The target was Suppressor of fused protein (SUFU) from Gimesia panareensis.

Target sequence: MAFPNTTLVPSGGQILAHIFENRHTGLARGLFWSISIKFEPISYGGDEYTCSMMCEWIPWRLRNWLELDGRRLSVDYGEEGIESSFYLTEHDIGTHTELALRHQSENLFETQVKMVVDFYGFHNGDENPQMQIDATVALPFLGVLVIPDNLFPKPTTEQELRDVAADFIDLTSFRSSEPWRTHGSIFPPKF

Starting minibinder: MILKVEVEGVVYELDWDEIEDFDIDEMIEAIRFKFKGENGRALSPAVAHKVLDEFSKLYRRLKRQ

Predicted structure:
């Protein structure tokens, strides 16, 4: 049974980047961008559900965050390592994603996204209900996340964090790092 | 409080005090980045959600004691 095909109304979200590596798998240290959108809750089966989407692991090589202006992509799931997903009661993959960014003001980017999501029948092949997401929303770029525990050698000082970040971004376009939750530090945009 | 749970054959351990004040989205993100996935990246959103559910269930069980 397909989920209701309701027009989704964006209510928020964010743009982030993170510096990440995995020595176990041989994934080289890199800068990866992610975009998430939250939507207004929808009703299904008499209950109200939150829903959201993500487009992750975008391998853009941008040293200044203002270079996000005019960036776009059009990819199938996994192409260039880019992974998209949609959450409504469970996580489903976004089989095709188109994204376009335009700097609006300060750290805000007008974000246009189109995504095709397969909900049911993905593995069966019988009925394959699809949702097409077409949303435009202003999203804040929050900064470049560095998670010391994910890096080798582990940076333990502000200067070591800056040294890690300097390999990937122009630090003059960012503010000093701040704590980010329990797992890292973030370099917020200067604007 | 240190909590330990198992999801799909993998054991996860964290200090619940580090995240108990976060909202659910923040908890998920903390879990995703704390526990690198075996596929070489952060945990998938799906796995992280299951992990949070198990931690939450365990925490509620222990607080009833």
């Amino acid at each position: 049974m397909a989920f209701p095909n309701t027009t989704l109304v964006p209510s928020g979200g964010q743009i982030l980047a993170h510096i990440f590596e995995n020595r176990h798998t041989g994934l080289a240290r890199g800068l990866f961008w992610s975009i998430s959108i939250k939507f207004e809750p929808i009703s299904y089966g008499g209950d109200e559900y939150t829903c959201s989407m993500m487009c992750e692991w975008i391998p853009w090589r941008l040293r200044n965050w203002l270079e996000l202006d005019g960036r776009r992509l059009s990819v199938d799931y996994g192409e260039e390592g880019i992974e998209s997903s949609f959450y409504l009661t469970e996580h489903d993959i976004g089989t095709h994603t188109e994204l376009a960014l335009r700097h609006q003001s300060e750290n805000l980017f007008e974000t246009q996204v189109k995504m095709v999501v397969d909900f049911y029948g993905f593995h069966n092949g019988d009925e394959n209900p699809q949702m097409q997401i077409d949303a435009t929303v202003a999203l804040p770029f929050l900064g470049v996340l560095v998670i010391p525990d994910n890096l080798f050698p582990k940076p333990t000082t502000e200067q070591e964090l800056r040294d890690v970040a300097a390999d990937f971004i122009d630090l003059t376009s960012f503010r000093s790092s701040e704590p980010w939750r329990t797992h890292g530090s973030i370099f917020p945009p200067k604007f | 409080m240190i909590l330990k749970v198992e999801v799909e054959g993998v054991v996860y351990e964290l200090d619940w005090d580090e995240i108990e004040d976060f909202d659910i989205d923040e908890m998920i993100e903390a879990i995703r980045f704390k526990f690198k996935g075996e596929n070489g990246r952060a945990l998938s959103p799906a796995v992280a959600h299951k992990v949070l559910d198990e931690f939450s269930k365990l925490y509620r069980r222990l607080k009833r004691q």

Every structure and binding outcome here came from a computer prediction, and none was measured.

The first mutant, Pro45Ser, scored far below the starting design. Pro45, in the binder's second helix, had rested against the target's His91, and with serine there the binder could no longer be placed reliably. Proline offers a nonpolar ring and restrains the backbone, and a small polar residue probably replaced neither property.

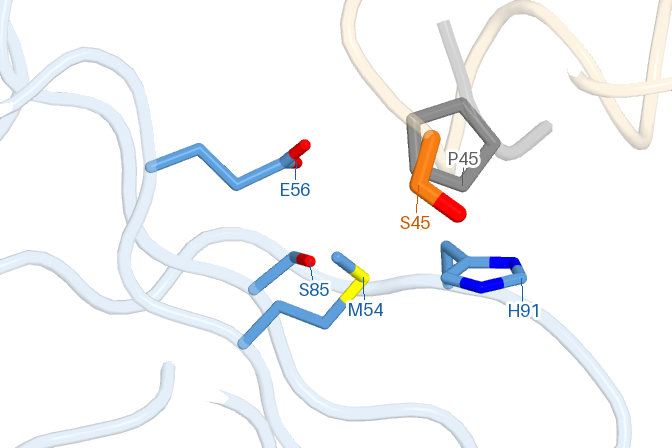
Pro45Ser near target Met54, Glu56 and His91, with the old side chain in gray, the new one in orange and the target's residues in blue. Only one of the repeated predictions is pictured each time, with dashes for its possible hydrogen bonds; the discussion ignores those that don't recur across predictions.

Arg41Leu was predicted to be deleterious. In the loop between the binder's helices, Arg41 had lain against the target's Trp57, hydrogen-bonded to the backbone of Gly81 and formed a salt bridge with Glu83. The mutant had no dependable binding mode, perhaps because leucine is shorter and has no polar group for those partners.

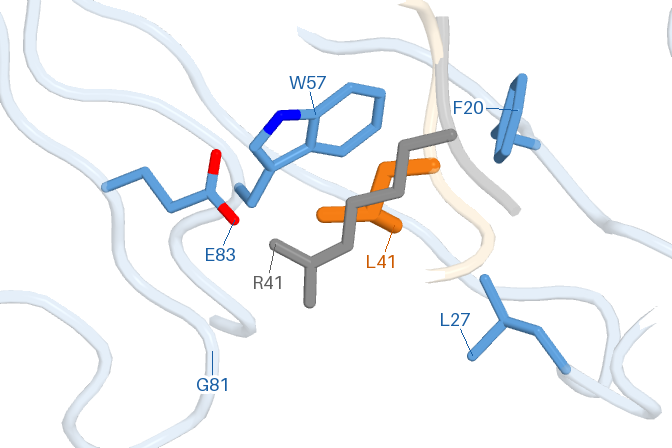
Arg41Leu beside target Trp57, Gly81 and Glu83.

Phe33Ser together with Pro45Ser was far inferior by the score. Phe33, in the binder's first helix, had packed against the target's His18 and Ile147, and this mutant's position on the target was uncertain. Removing the ring plausibly cost nonpolar contact, but Pro45Ser had been very unfavorable alone, so the effect of Phe33Ser could not be separated.

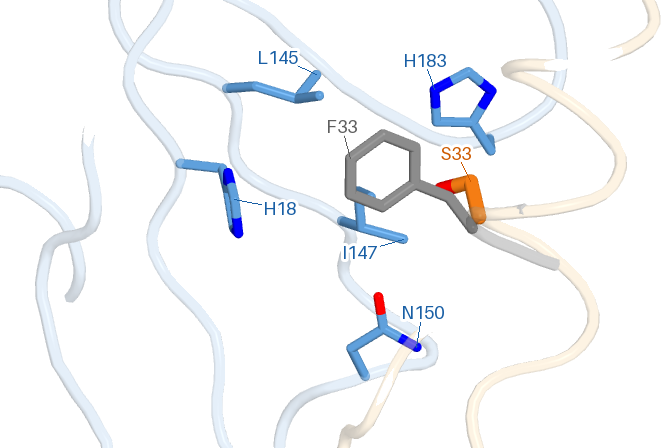
Phe33Ser, laid onto the earlier design's pose, near target His18 and Ile147.

Glu29Pro was computed to be strongly unfavorable. From the binder's first helix, Glu29 had touched the target's Trp180 and His183 and paired with the positive charge of Arg181. No convincing complex emerged with proline, which removes the charge and lacks the backbone NH that a helix needs. Either loss could have mattered.

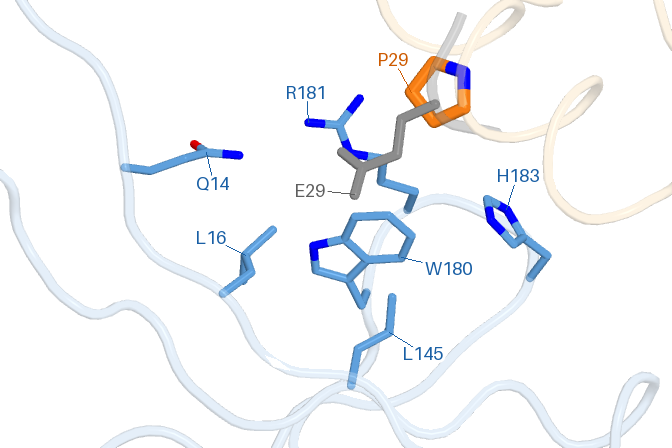
Glu29Pro near target Trp180, Arg181 and His183.

One turn along that helix, Arg32Ile scored below the starting design. The binder's Arg32 had formed a salt bridge with the target's Glu56, which isoleucine cannot do, and the mutant's docking was unresolved. The acidic partner seemed to call for a long, positively charged side chain.

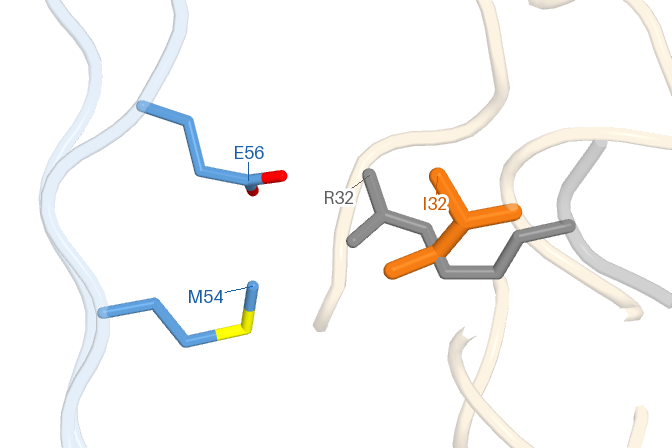
Arg32Ile with target Met54 and Glu56.

Gly40Ala was predicted to be highly deleterious. The backbone of Gly40, in the binder's connecting loop, had hydrogen-bonded to the target's Asn22, and one added methyl group left the binding arrangement in doubt. Glycine can adopt backbone angles that strain other residues, so the loop may have needed that freedom, or simply lacked room.

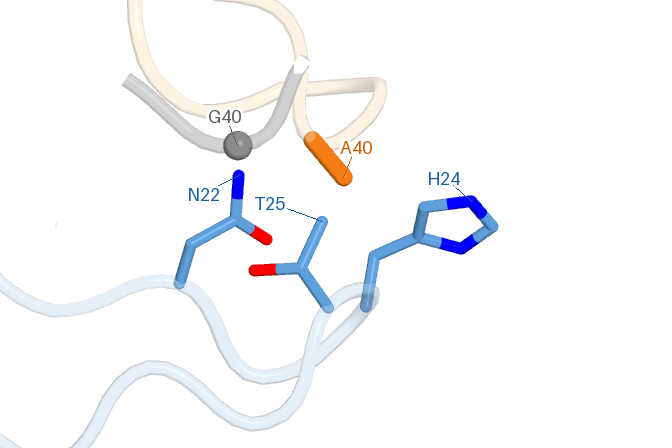
Gly40Ala, laid onto the earlier design's pose, beside target Asn22, His24 and Thr25.

Glu18Tyr came out essentially neutral in the prediction. Glu18, in a binder loop, had only grazed the target's Thr182, whereas tyrosine both packed against it and formed a hydrogen bond. Added contacts at this apparent edge of the interface brought no clear gain, and the starting sequence remained the working design.

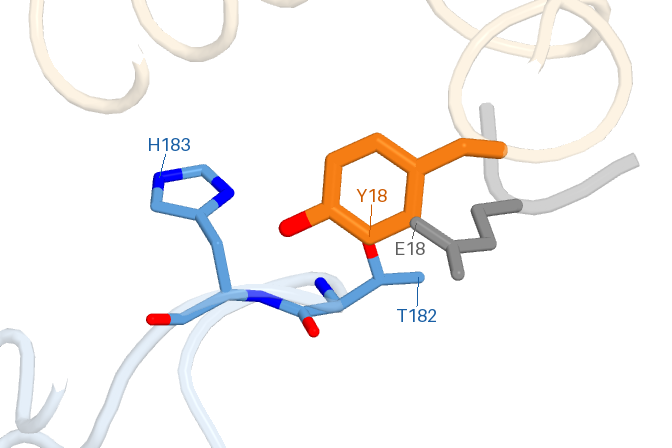
Glu18Tyr near target Thr182 and His183.

The double mutant Ile19Ala and Glu29Arg scored far below the working design and had no trustworthy placement. The binder's Ile19 had made only slight contact with the target's Thr182, while Glu29 had paired with Arg181. Putting a positive charge opposite that arginine was the likelier problem, although shrinking Ile19 might also have disturbed the binder's own fold.

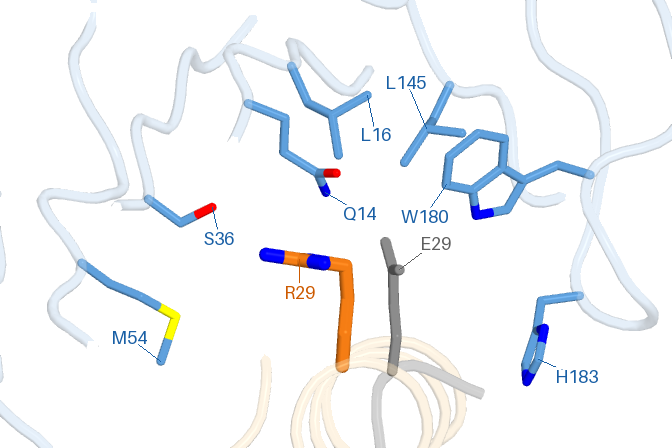
Glu29Arg near target Trp180 and His183.

Lys36Leu was computed to be favorable and became the working design. Lys36, in the binder's connecting loop, had contacted the target's Phe20, Asn22 and Asn150, and leucine kept the first two. An uncharged, nonpolar side chain plausibly suited the Phe20 ring better.

The contacts also shifted elsewhere. The binder's Glu26 gained a salt bridge with the target's Arg181, and its His49 gained a hydrogen bond to His91. Meanwhile, the hydrogen bonds from binder Gly40 to target Asn22 and from binder Arg41 to target Gly81 disappeared, so the benefit may not have been purely local.

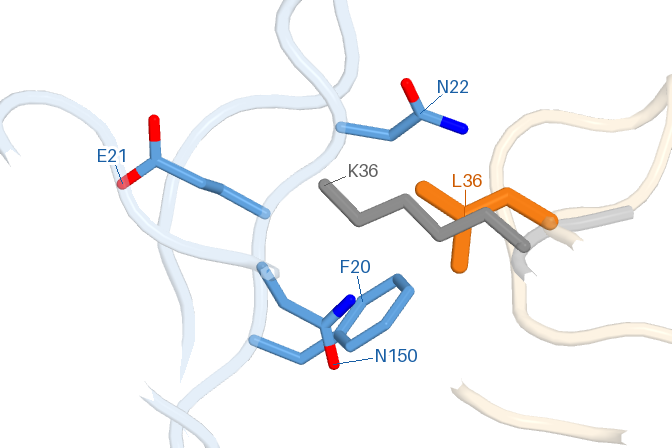
Lys36Leu beside target Phe20, Asn22 and Asn150.

On that background, Arg41Tyr was superior by the score and was carried forward. The binder's Arg41 had by then been left leaning only on the target's Trp57. Tyrosine packed against Leu27, Trp57, Gly81 and Glu83, hydrogen-bonded to the Gly81 backbone, and used its own backbone to bond with Asn22. The neighboring binder residue, Gly40, also gained a backbone hydrogen bond to the target's Thr25.

Recall that leucine had scored poorly at position 41, so nonpolar character alone was apparently insufficient. Tyrosine, like arginine, has a flat surface and a hydrogen-bonding tip, and its ring seemed to fill the site more fully.

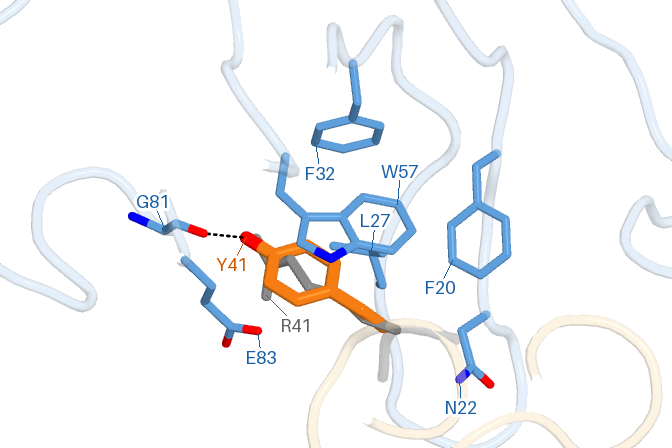
Arg41Tyr among target Asn22, Leu27, Trp57, Gly81 and Glu83.

Ala46Leu, in the binder's second helix, was inferior to the working design by the score. Alanine and leucine alike merely brushed the target's His91. The extra bulk bought no further packing, and the contacts did not explain the decline.

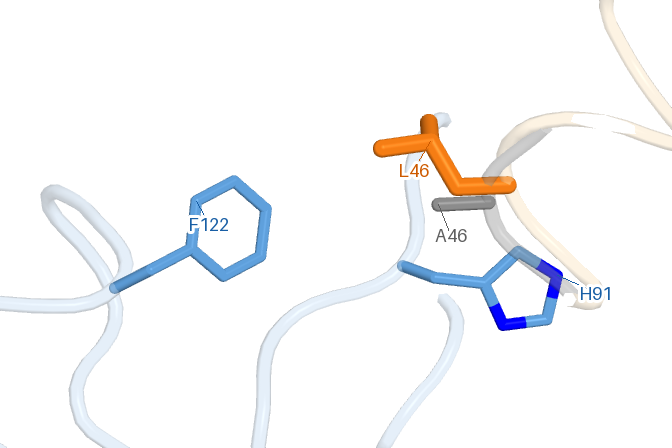
Ala46Leu near target His91 and Phe122.

Phe22Ser combined with Ala46Gly was predicted to be beneficial, and both substitutions entered the working design. Phe22, in the loop before the binder's first helix, had packed against the target's Thr182, which serine hardly reached. Gly46 had the same marginal contact with His91 as alanine, and the binder's Glu26 lost its salt bridge with the target's Arg181. These reduced contacts offered no explanation for the gain, and neither substitution could be credited individually.

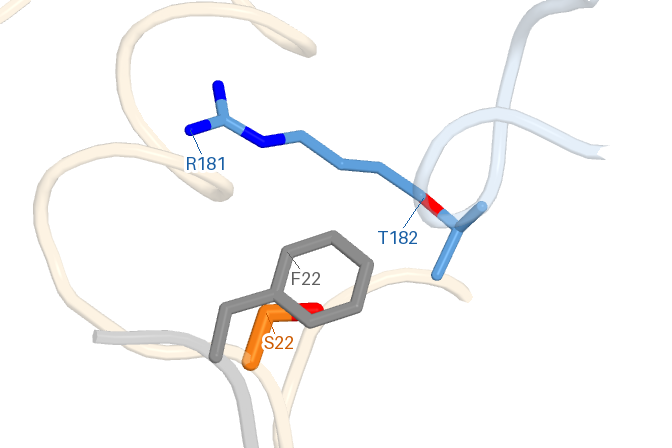
Phe22Ser near target Arg181 and Thr182.

Gly40Tyr with Tyr41Leu scored far below the working design. The binder's Gly40 had sat in light contact with the target's Phe20, Asn22, Thr25 and Leu27. Tyr41 had been nestled among Leu27, Phe32, Trp57, Gly81 and Glu83, with hydrogen bonds to Asn22 and Gly81. The mutant could not be docked with any certainty. Both substitutions may have contributed, since even alanine at position 40 and leucine at position 41 had each been unfavorable in the starting design.

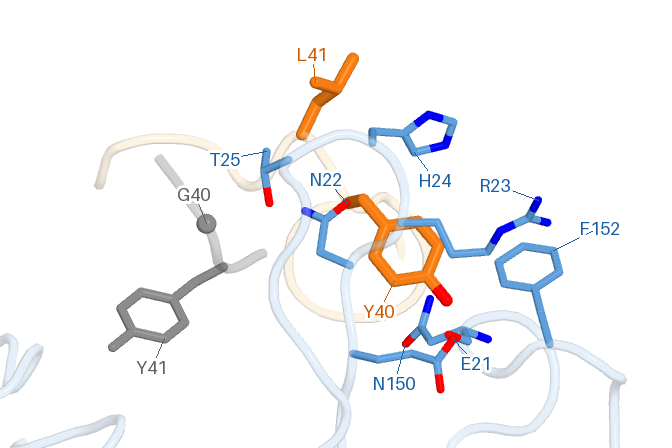
Gly40Tyr and Tyr41Leu, laid onto the earlier design's pose, near target Asn22, His24 and Thr25.

Gly37Ala was computed to be very unfavorable. This glycine, also in the binder's connecting loop, had made a backbone hydrogen bond to the target's Asn22, and the alanine version had no well-defined position on the target. As at position 40, a side chain probably either crowded the interface or resisted the required loop shape.

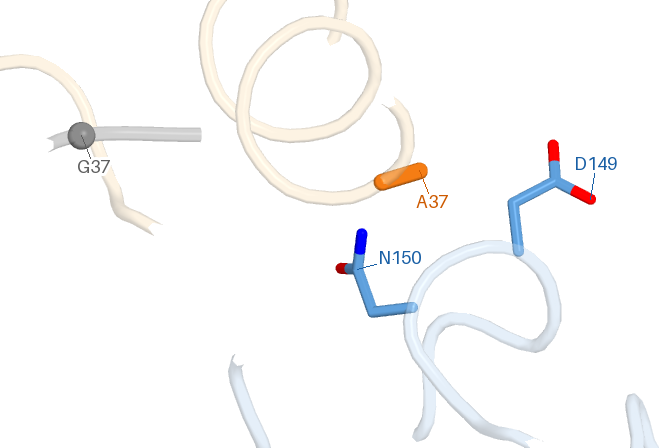
Gly37Ala, laid onto the earlier design's pose, near target Asp149 and Asn150.

Leu36Ile was predicted to be deleterious and was not kept. The binder's leucine had touched both Phe20 and Asn22 of the target, but isoleucine retained only Asn22. The two side chains are the same size, so shape was the likely issue: isoleucine branches closer to the backbone and did not pack against the aromatic ring.

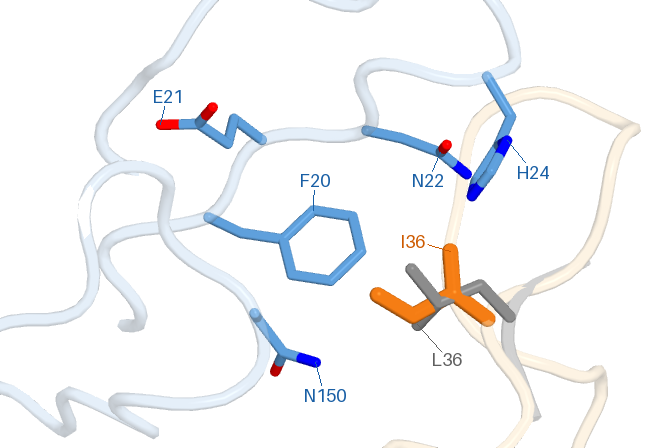
Leu36Ile beside target Phe20 and Asn22.

The best design overall therefore carried Phe22Ser, Lys36Leu, Arg41Tyr and Ala46Gly. It scored far above the starting design, and its interface was predicted with confidence.

Final minibinder: MILKVEVEGVVYELDWDEIEDSDIDEMIEAIRFKFLGENGYALSPGVAHKVLDEFSKLYRRLKRQ

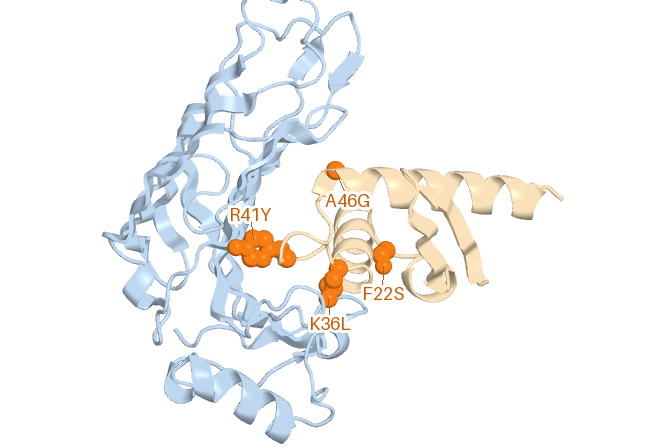
The whole final complex, with the target in pale blue, the binder in pale orange and the side chains that differ from the start as orange spheres.

So what did this target want from a binder? In the connecting loop, the predictions favored leucine at position 36 against the target's Phe20, and glycines at 37 and 40 beside Asn22. At 41 they favored tyrosine, with its ring against Leu27, Phe32 and Trp57 and a hydrogen bond to Gly81.

Along the first helix, they favored complementary charges: binder Glu29 opposite the target's Arg181, and binder Arg32 opposite Glu56. In the second helix they favored Pro45, which ended up against the target's Met54 and His91. The final model also placed binder Asp25 against Lys38, Phe33 against His18, Phe20, Trp57 and Ile147, and His49 against Tyr87 and His91, though none of those three was changed on its own. Small residues at binder positions 22 and 46 were favored as a pair.

The predictions argued against side chains at either loop glycine, isoleucine at 32 or 36, leucine at 41 or 46, serine at 45, and proline or probably a positive charge at 29. Extra contact with the target's Thr182 showed no predicted advantage.